User: The target is a bacterial polymerase beta nucleotidyltransferase domain-containing protein.

Target sequence: MKKVLLKVIKDVLDTHPDVIFAYLFGSFLESDRFRDVDIGIYIKQDKNPYVISSELKERISRNPEISGKFSADFFDIQILNEAPFYVIGRIMKEGFLVIDKDPDLRKDLVEKVSLKYRECAGILKETI

Starting nanobody, numbered sequentially along the chain: EVQLVESGGGLVQAGGSLRLSCVASGIPFDSLAYAWYRQPPGNERDWVATIYKGIAMDADSVKGRFTVSRDNAKNTLYLQMNSLEPEDTATYYCWDQGEFIWGQGTLVTVSS

Predicted structure:
């Protein structure tokens, strides 16, 4: 079941035009005793995150391969675009990257997040 | 200072197979996830596959023809590429998610 669920999630995320990249994270990755699925998603600029989140949850839960087994509220979507940098950073470091439609954009964000962690900790990594 | 080194690229005929390696040197090979990306000539970089511990996910563009794996004893990430097509021609990069580090790339050319 976990493999089928992963495939359904990946396929839905891949086909949504406003999803740029996505990670899975949380207890779903760590345990067979998961109560929900946590999904971190970076979306196109100027898109409504509530609409996209609702569309994704509905498309996943209604997929024929898992229909009736997981309701839409089983899926917790974290929109990354405006999340605190430590939330983004933890997800990018520890999560399971399952979709990346714009690797250069994601690489740039990774670099910004890494810099902010160093600044927050009072440590700047210098190239000397 | 090279920390990730891809190898195994080269020229192969369509329908053939190659195995790419990415060896970690001077850094631990203990990240939760590693990925392969590719950059076709004159095009943007594309995601190919991710391995998270022992769970793999691949892009639709490779549709189960490629298998990512890792051997922690050898500090090595692998990409097994089967049924190669000319559209698979690209420079292939490994990515260490935990360290936020890219490899330097290895060129794969698939001739028809």
């Amino acid at each position: 079941m976990k493999k089928v669920l992963l495939k359904v999630i990946k396929d839905v995320l891949d086909t949504h035009p406003d999803v740029i990249f996505a990670y899975l994270f949380g207890s779903f990755l760590e345990s067979d005793r998961f109560r929900d699925v946590d999904i971190g998603i970076y979306i196109k600029q100027d898109k409504n995150p509530y609409v996209i989140s609702s569309e994704l949850k509905e498309r996943i839960s209604r997929n024929p391969e898992i229909s009736g087994k997981f309701s839409a509220d089983f899926f917790d979507i974290q929109i990354l675009n405006e999340a605190p940098f430590y939330v983004i950073g933890r997800i990018m470091k520890e999560g399971f990257l399952v979709i990346d439609k714009d690797p250069d954009l994601r690489k740039d964000l990774v670099e910004k997040v890494s810099l902010k962690y160093r600044e927050c900790a009072g440590i700047l990594k210098e190239t000397i | 200072e090279v920390q990730l080194v891809e190898s195994g690229g080269g020229l192969v005929q369509a329908g053939g197979s190659l195995r790419l390696s990415c060896v970690a040197s001077g850094i631990p090979f203990d990240s939760l996830a590693y990925a392969w990306y590719r950059q076709p000539p004159g095009n943007e970089r594309d995601w190919v596959a991710t391995i998270y511990k022992g769970i793999a996910m691949d892009a639709d563009s490779v549709k189960g023809r490629f298998t990512v794996s890792r051997d922690n004893a050898k500090n090595t990430l692998y990409l097994q590429m089967n049924s190669l097509e000319p559209e698979d021609t690209a420079t292939y990069y490994c990515w260490d998610q935990g360290e936020f580090i890219w490899g330097q790339g290895t060129l794969v050319t698939v001739s028809s």

The structures and binding changes discussed here all come from computation, not measurement.

Is Y52K with D58S, both in the binder's CDR2, a predicted upgrade over the starting design?

Advisor: No, it's a large predicted downgrade. The binder's Tyr52 lies against target Leu29, Gly95 and Phe96 and hydrogen-bonds to the Glu94 backbone, while its Asp58 only grazes target Lys10. The variant has no reliable binding pose. A charged lysine may suit that nonpolar patch poorly, but the two mutations can't be judged separately.

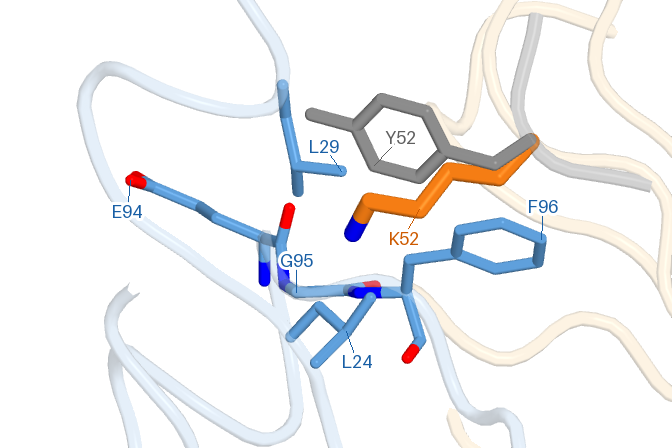
Y52K laid onto the earlier pose near target Leu29, Glu94, Gly95 and Phe96, with the old side chain gray, the new one orange and target residues blue. These views use one predicted model apiece and draw its polar contacts as dashes; the description keeps to bonds found in a majority of the models.

User: Does a variant with L32N in CDR1 and Q97L in CDR3 retain less predicted affinity than the starting design?

Advisor: Yes, it's predicted to retain far less. Binder Leu32 rests on target Glu94, and binder Gln97 hydrogen-bonds to the target backbone at Met92, Lys93 and Gly95. Leucine's side chain cannot make such bonds, and asparagine offers less nonpolar surface at 32. Either could explain why no dependable complex emerges.

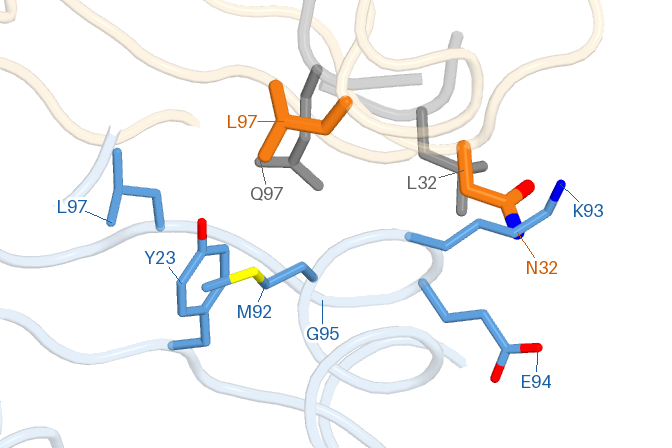
Q97L and L32N, with target Met92, Lys93, Glu94 and Gly95.

User: What's G98S, in CDR3, likely to do to binding?

Advisor: Likely nothing. The backbone of binder Gly98 hydrogen-bonds to target Lys93, whereas serine just brushes that residue. Since the prediction holds steady, the bond seems dispensable. The starting design remains the best design so far.

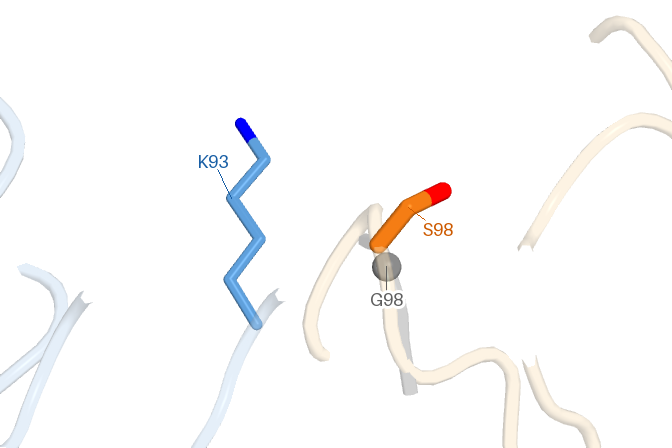
G98S beside target Lys93.

User: Is M57R, in CDR2, an upgrade for predicted binding?

Advisor: No, it's a steep predicted downgrade. Binder Met57 nestles among target Leu6, Lys10, Phe96 and Val98, and with arginine the nanobody finds no convincing placement. A long, positively charged side chain probably fits badly on a mostly hydrophobic patch bordered by a lysine.

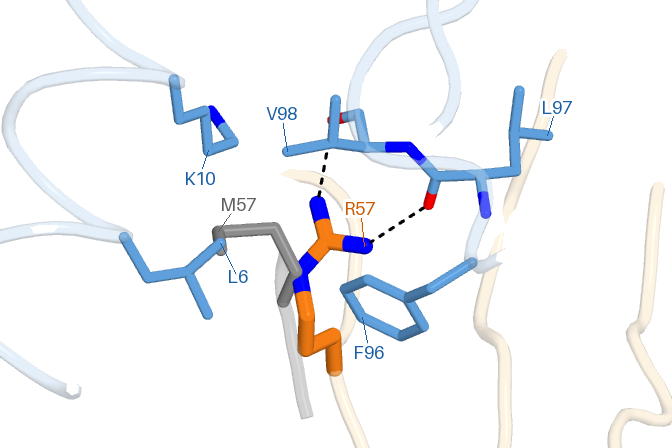
M57R among target Leu6, Lys10, Phe96 and Val98.

User: Does the variant combining Y52V and F100W retain less predicted affinity?

Advisor: Yes, much less is expected. Valine removes the binder's ring from target Leu29, Gly95 and Phe96. Tryptophan enlarges the CDR3 side chain that sits against target Met92, Lys93 and Val110. No trustworthy pose results, and the cause could be lost packing, crowding or both.

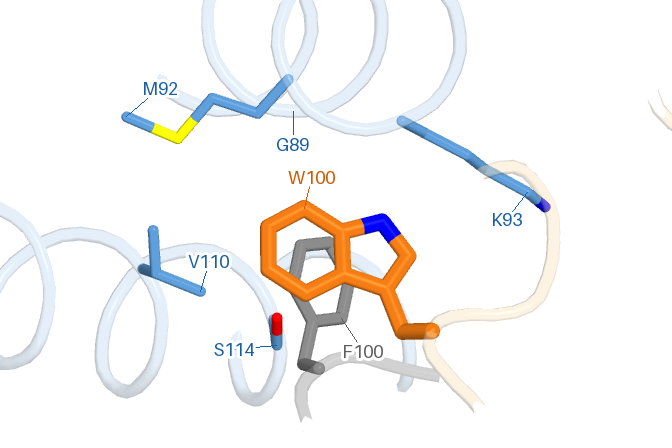
F100W near target Met92, Lys93 and Val110.

User: What are Y52I and W95Q together likely to do to binding?

Advisor: Likely diminish it greatly. Binder Trp95, in CDR3, leans on target Leu97 and Arg106, so this variant strips aromatic rings from separate parts of the interface. The modelled complex becomes uncertain. Isoleucine and glutamine may be poor substitutes for those flat surfaces, though neither mutation can be singled out.

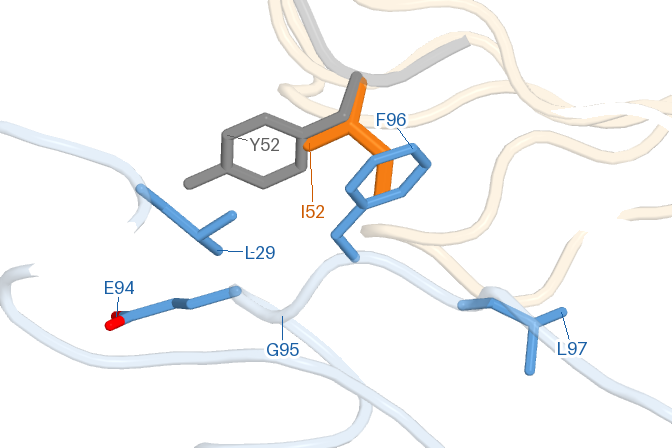
Y52I laid onto the earlier pose, near target Leu29, Gly95 and Phe96.

User: Is M57D with G98S a predicted upgrade over the best design so far?

Advisor: No, it's a major predicted downgrade, with no credible pose. G98S was neutral alone, which points to the binder's new Asp57. Like arginine, it brings a charge to the patch around target Leu6, Phe96 and Val98, which seems to tolerate neither sign.

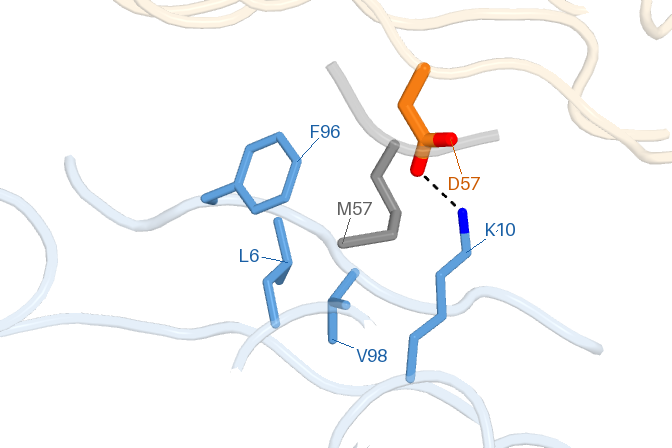
M57D among target Leu6, Lys10, Phe96 and Val98.

User: Does the M57V variant retain less predicted affinity than the best design so far?

Advisor: No, it's predicted to hold far more. Binder Val57 reaches the same target residues as methionine: Leu6, Lys10, Phe96 and Val98. Elsewhere, binder Tyr52 loses its hydrogen bond to target Glu94, and binder Trp95 comes off target Arg106.

Those contacts don't explain the gain. Plausibly, valine keeps the patch hydrophobic while being more compact and less flexible, so it costs less to fix in place. M57V is carried forward.

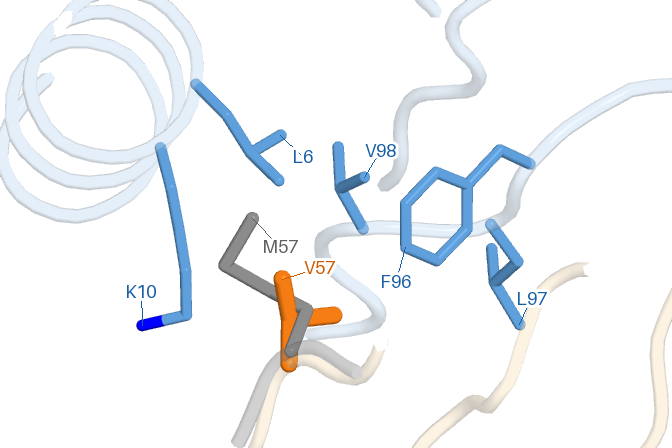
M57V among target Leu6, Lys10, Phe96 and Val98.

User: What's E99M, in CDR3, likely to do to binding?

Advisor: Likely diminish it. Neither glutamate nor methionine at binder position 99 keeps steady contact with the target, and the only interface change is that binder Trp95 returns to target Arg106. The contacts leave the decline unexplained, so the glutamate may matter indirectly. The M57V design stays ahead.

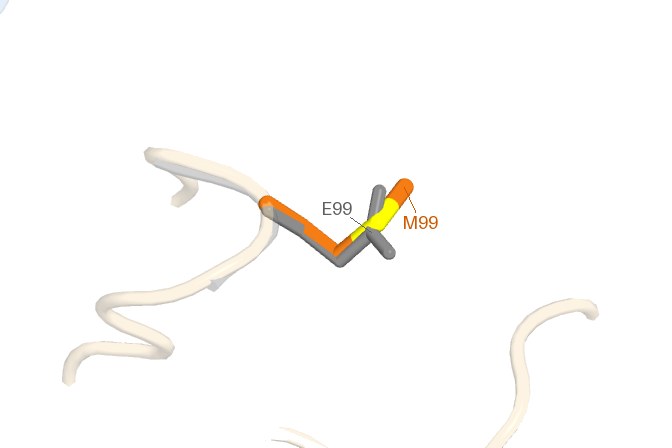
E99M, with no target residue close enough to be drawn.

User: Is T50E, in CDR2, an upgrade on that design for predicted binding?

Advisor: No, it's a large predicted downgrade. Binder Thr50 sits against target Phe96 and Leu97 and hydrogen-bonds to the Leu97 backbone. Glutamate keeps the Leu97 interactions but loses Phe96, and the binder's framework Tyr37 lets go of target Asp100 and Pro103.

Contacts gained elsewhere, including binder Trp47 on target Leu97, don't compensate. The longer, charged side chain appears to shift how the nanobody sits.

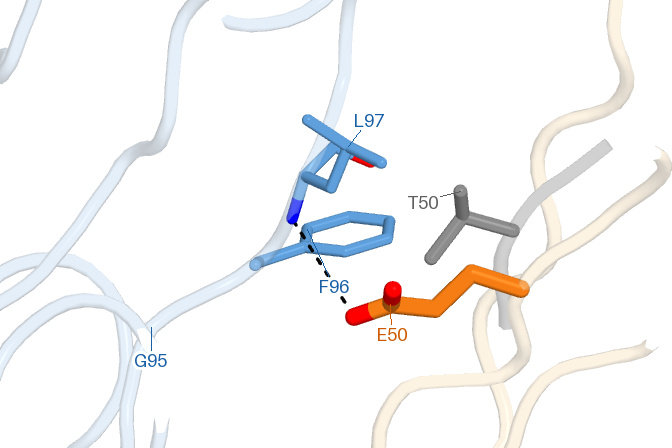
T50E beside target Gly95, Phe96 and Leu97.

User: Does the T50K variant retain less predicted affinity than the best design so far?

Advisor: Yes, far less is predicted. The binder's threonine contacts with target Phe96 and Leu97 give way to no well-defined pose at all. With both charges faring badly, I infer that this spot against the target's strand favors a small, neutral side chain.

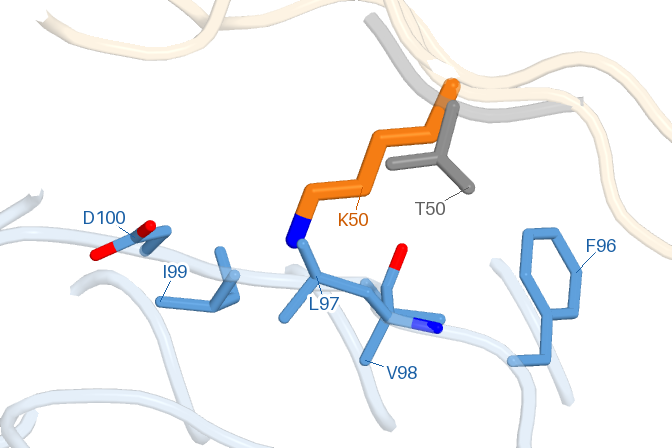
T50K laid onto the earlier pose, along target Phe96 to Asp100.

User: What's D58Y likely to do to binding?

Advisor: Likely nothing. In the best design so far, binder residue 58 hydrogen-bonds to target Lys10 through its backbone, which tyrosine does just as aspartate did. That may be why the side chain matters so little. Binder Arg45 picks up contact with target Pro103 to no evident benefit, and the mutation isn't adopted here.

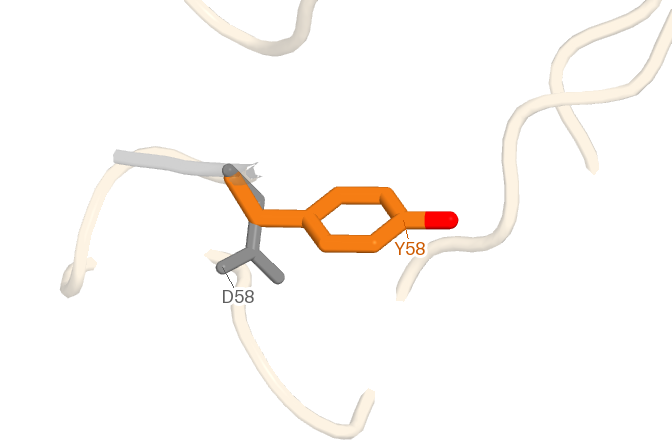
D58Y, with no target residue close enough to be drawn.

User: Is I55L together with D58Y, both in CDR2, a predicted upgrade?

Advisor: Yes, it's a predicted upgrade. Binder Leu55 touches target Phe96 as isoleucine did, and Tyr58 keeps the backbone bond to target Lys10. Because D58Y alone was neutral, I55L probably supplies the gain, alone or in combination. Leucine's different branching may fit the ring better, although the contact partners are unchanged. Both mutations join M57V.

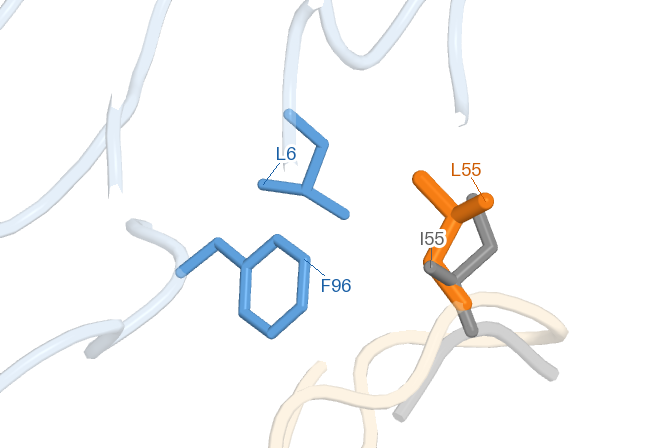
I55L near target Leu6 and Phe96.

User: Does the F100D variant retain less predicted affinity than this new best design so far?

Advisor: No, it's expected to hold more. Binder Phe100 covers target Met92, Lys93, Val110 and Ser114, while aspartate touches only Val110. Binder Trp95 moves from target Val110 to Arg106, and binder Gln97 stops packing against target Met92 and Lys93 but keeps its hydrogen bonds.

Reduced packing doesn't explain an improvement. A small acid may suit this lysine- and arginine-rich part of the target, though no salt bridge to it appears. F100D is kept.

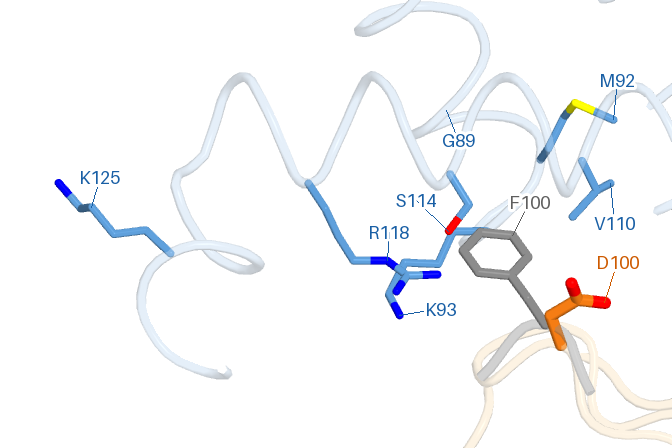
F100D near target Met92, Lys93, Val110, Ser114, Arg118 and Lys125.

User: What's Y52F likely to do to binding?

Advisor: Likely nothing. At binder position 52, phenylalanine lies on target Leu29, Gly95 and Phe96 just as tyrosine does. The hydrogen bond to target Glu94 is already absent from the best design so far, so the hydroxyl seems to add little. Tyrosine stays.

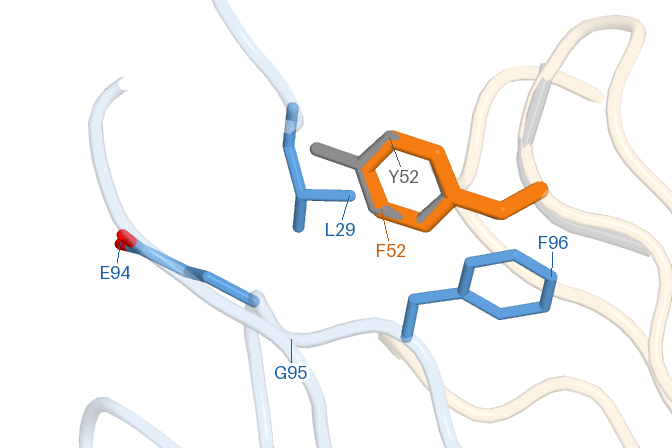
Y52F against target Leu29, Gly95 and Phe96.

User: Is Y52E with V57Q a predicted upgrade over the best design so far?

Advisor: No, it's a severe predicted downgrade. Binder Tyr52 and Val57 both contact target Phe96, with Leu29 and Gly95 on the tyrosine's side and Leu6 and Val98 on the valine's. With both made polar, no reliable complex is modelled. Lost hydrophobic contact is a reasonable explanation, but each mutation's share is unknown.

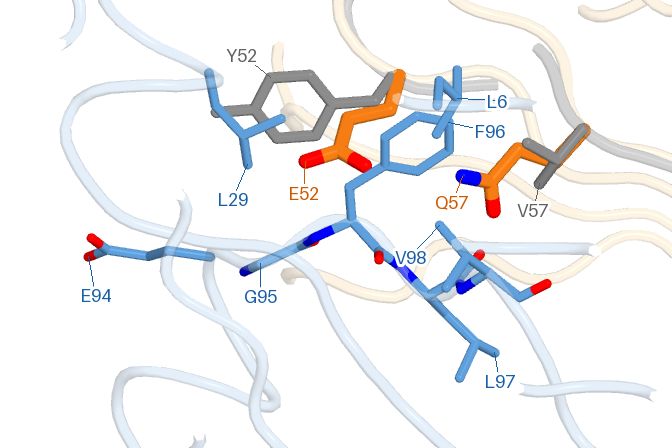
Y52E and V57Q laid onto the earlier pose, near target Leu6, Leu29, Phe96 and Val98.

User: Does the Y52Q variant retain less predicted affinity than the best design so far?

Advisor: Yes, it's predicted to retain far less. This mutation alone takes the binder's ring off target Leu29, Gly95 and Phe96 and leaves no settled pose. Given that phenylalanine is tolerated, the aromatic ring looks like the important feature, perhaps because a flat surface can lie close over the target's glycine.

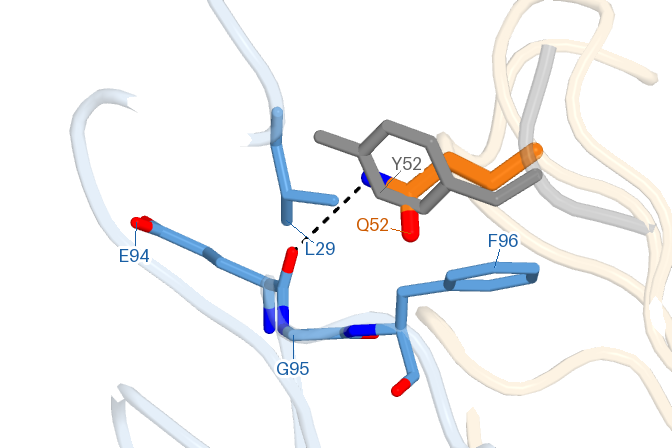
Y52Q near target Leu29, Glu94, Gly95 and Phe96.

User: Which design is best overall?

Advisor: The one carrying I55L, M57V, D58Y and F100D. It is predicted to bind far better than the starting nanobody, and its interface is modelled with confidence.

Final sequence: EVQLVESGGGLVQAGGSLRLSCVASGIPFDSLAYAWYRQPPGNERDWVATIYKGLAVYADSVKGRFTVSRDNAKNTLYLQMNSLEPEDTATYYCWDQGEDIWGQGTLVTVSS

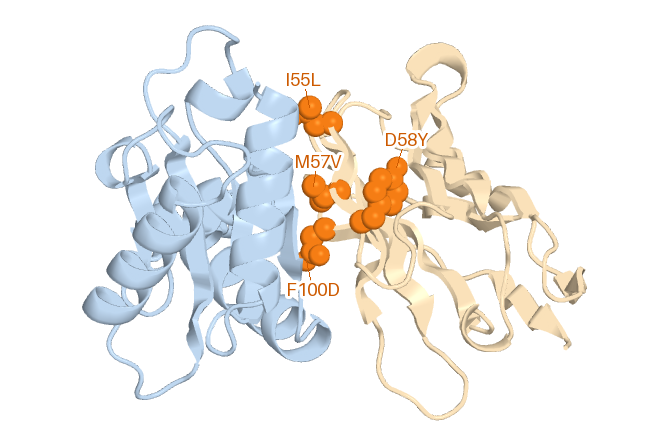
The final complex, with the target pale blue, the binder pale orange, and I55L, M57V, D58Y and F100D as orange spheres.

User: What does this target want from a binder?

Advisor: The predictions favor close, largely nonpolar packing around the target's Phe96, Leu97 and Val98. On the binder, that means an aromatic ring at 52, a small neutral residue such as threonine at 50, a compact hydrophobic one such as valine at 57, and probably leucine at 55. At 100, aspartate is favored over phenylalanine, while 58 and 98 each tolerate a substitution.

Other binder contacts persist in the final model, though no variant tests them in isolation. Gln97 hydrogen-bonds to the target backbone at Met92, Lys93 and Gly95, Trp95 rests on target Arg106, and Leu32 on target Glu94. In the framework, Tyr37 hydrogen-bonds to target Asp100 and Arg106, Trp47 lies along target Val98 to Asp100, and Asp60 forms a salt bridge with target Lys10.

The predictions argue against replacing the binder's Glu99 with methionine, and most strongly against losing the ring at 52 or placing a charge of either sign at 50 or 57.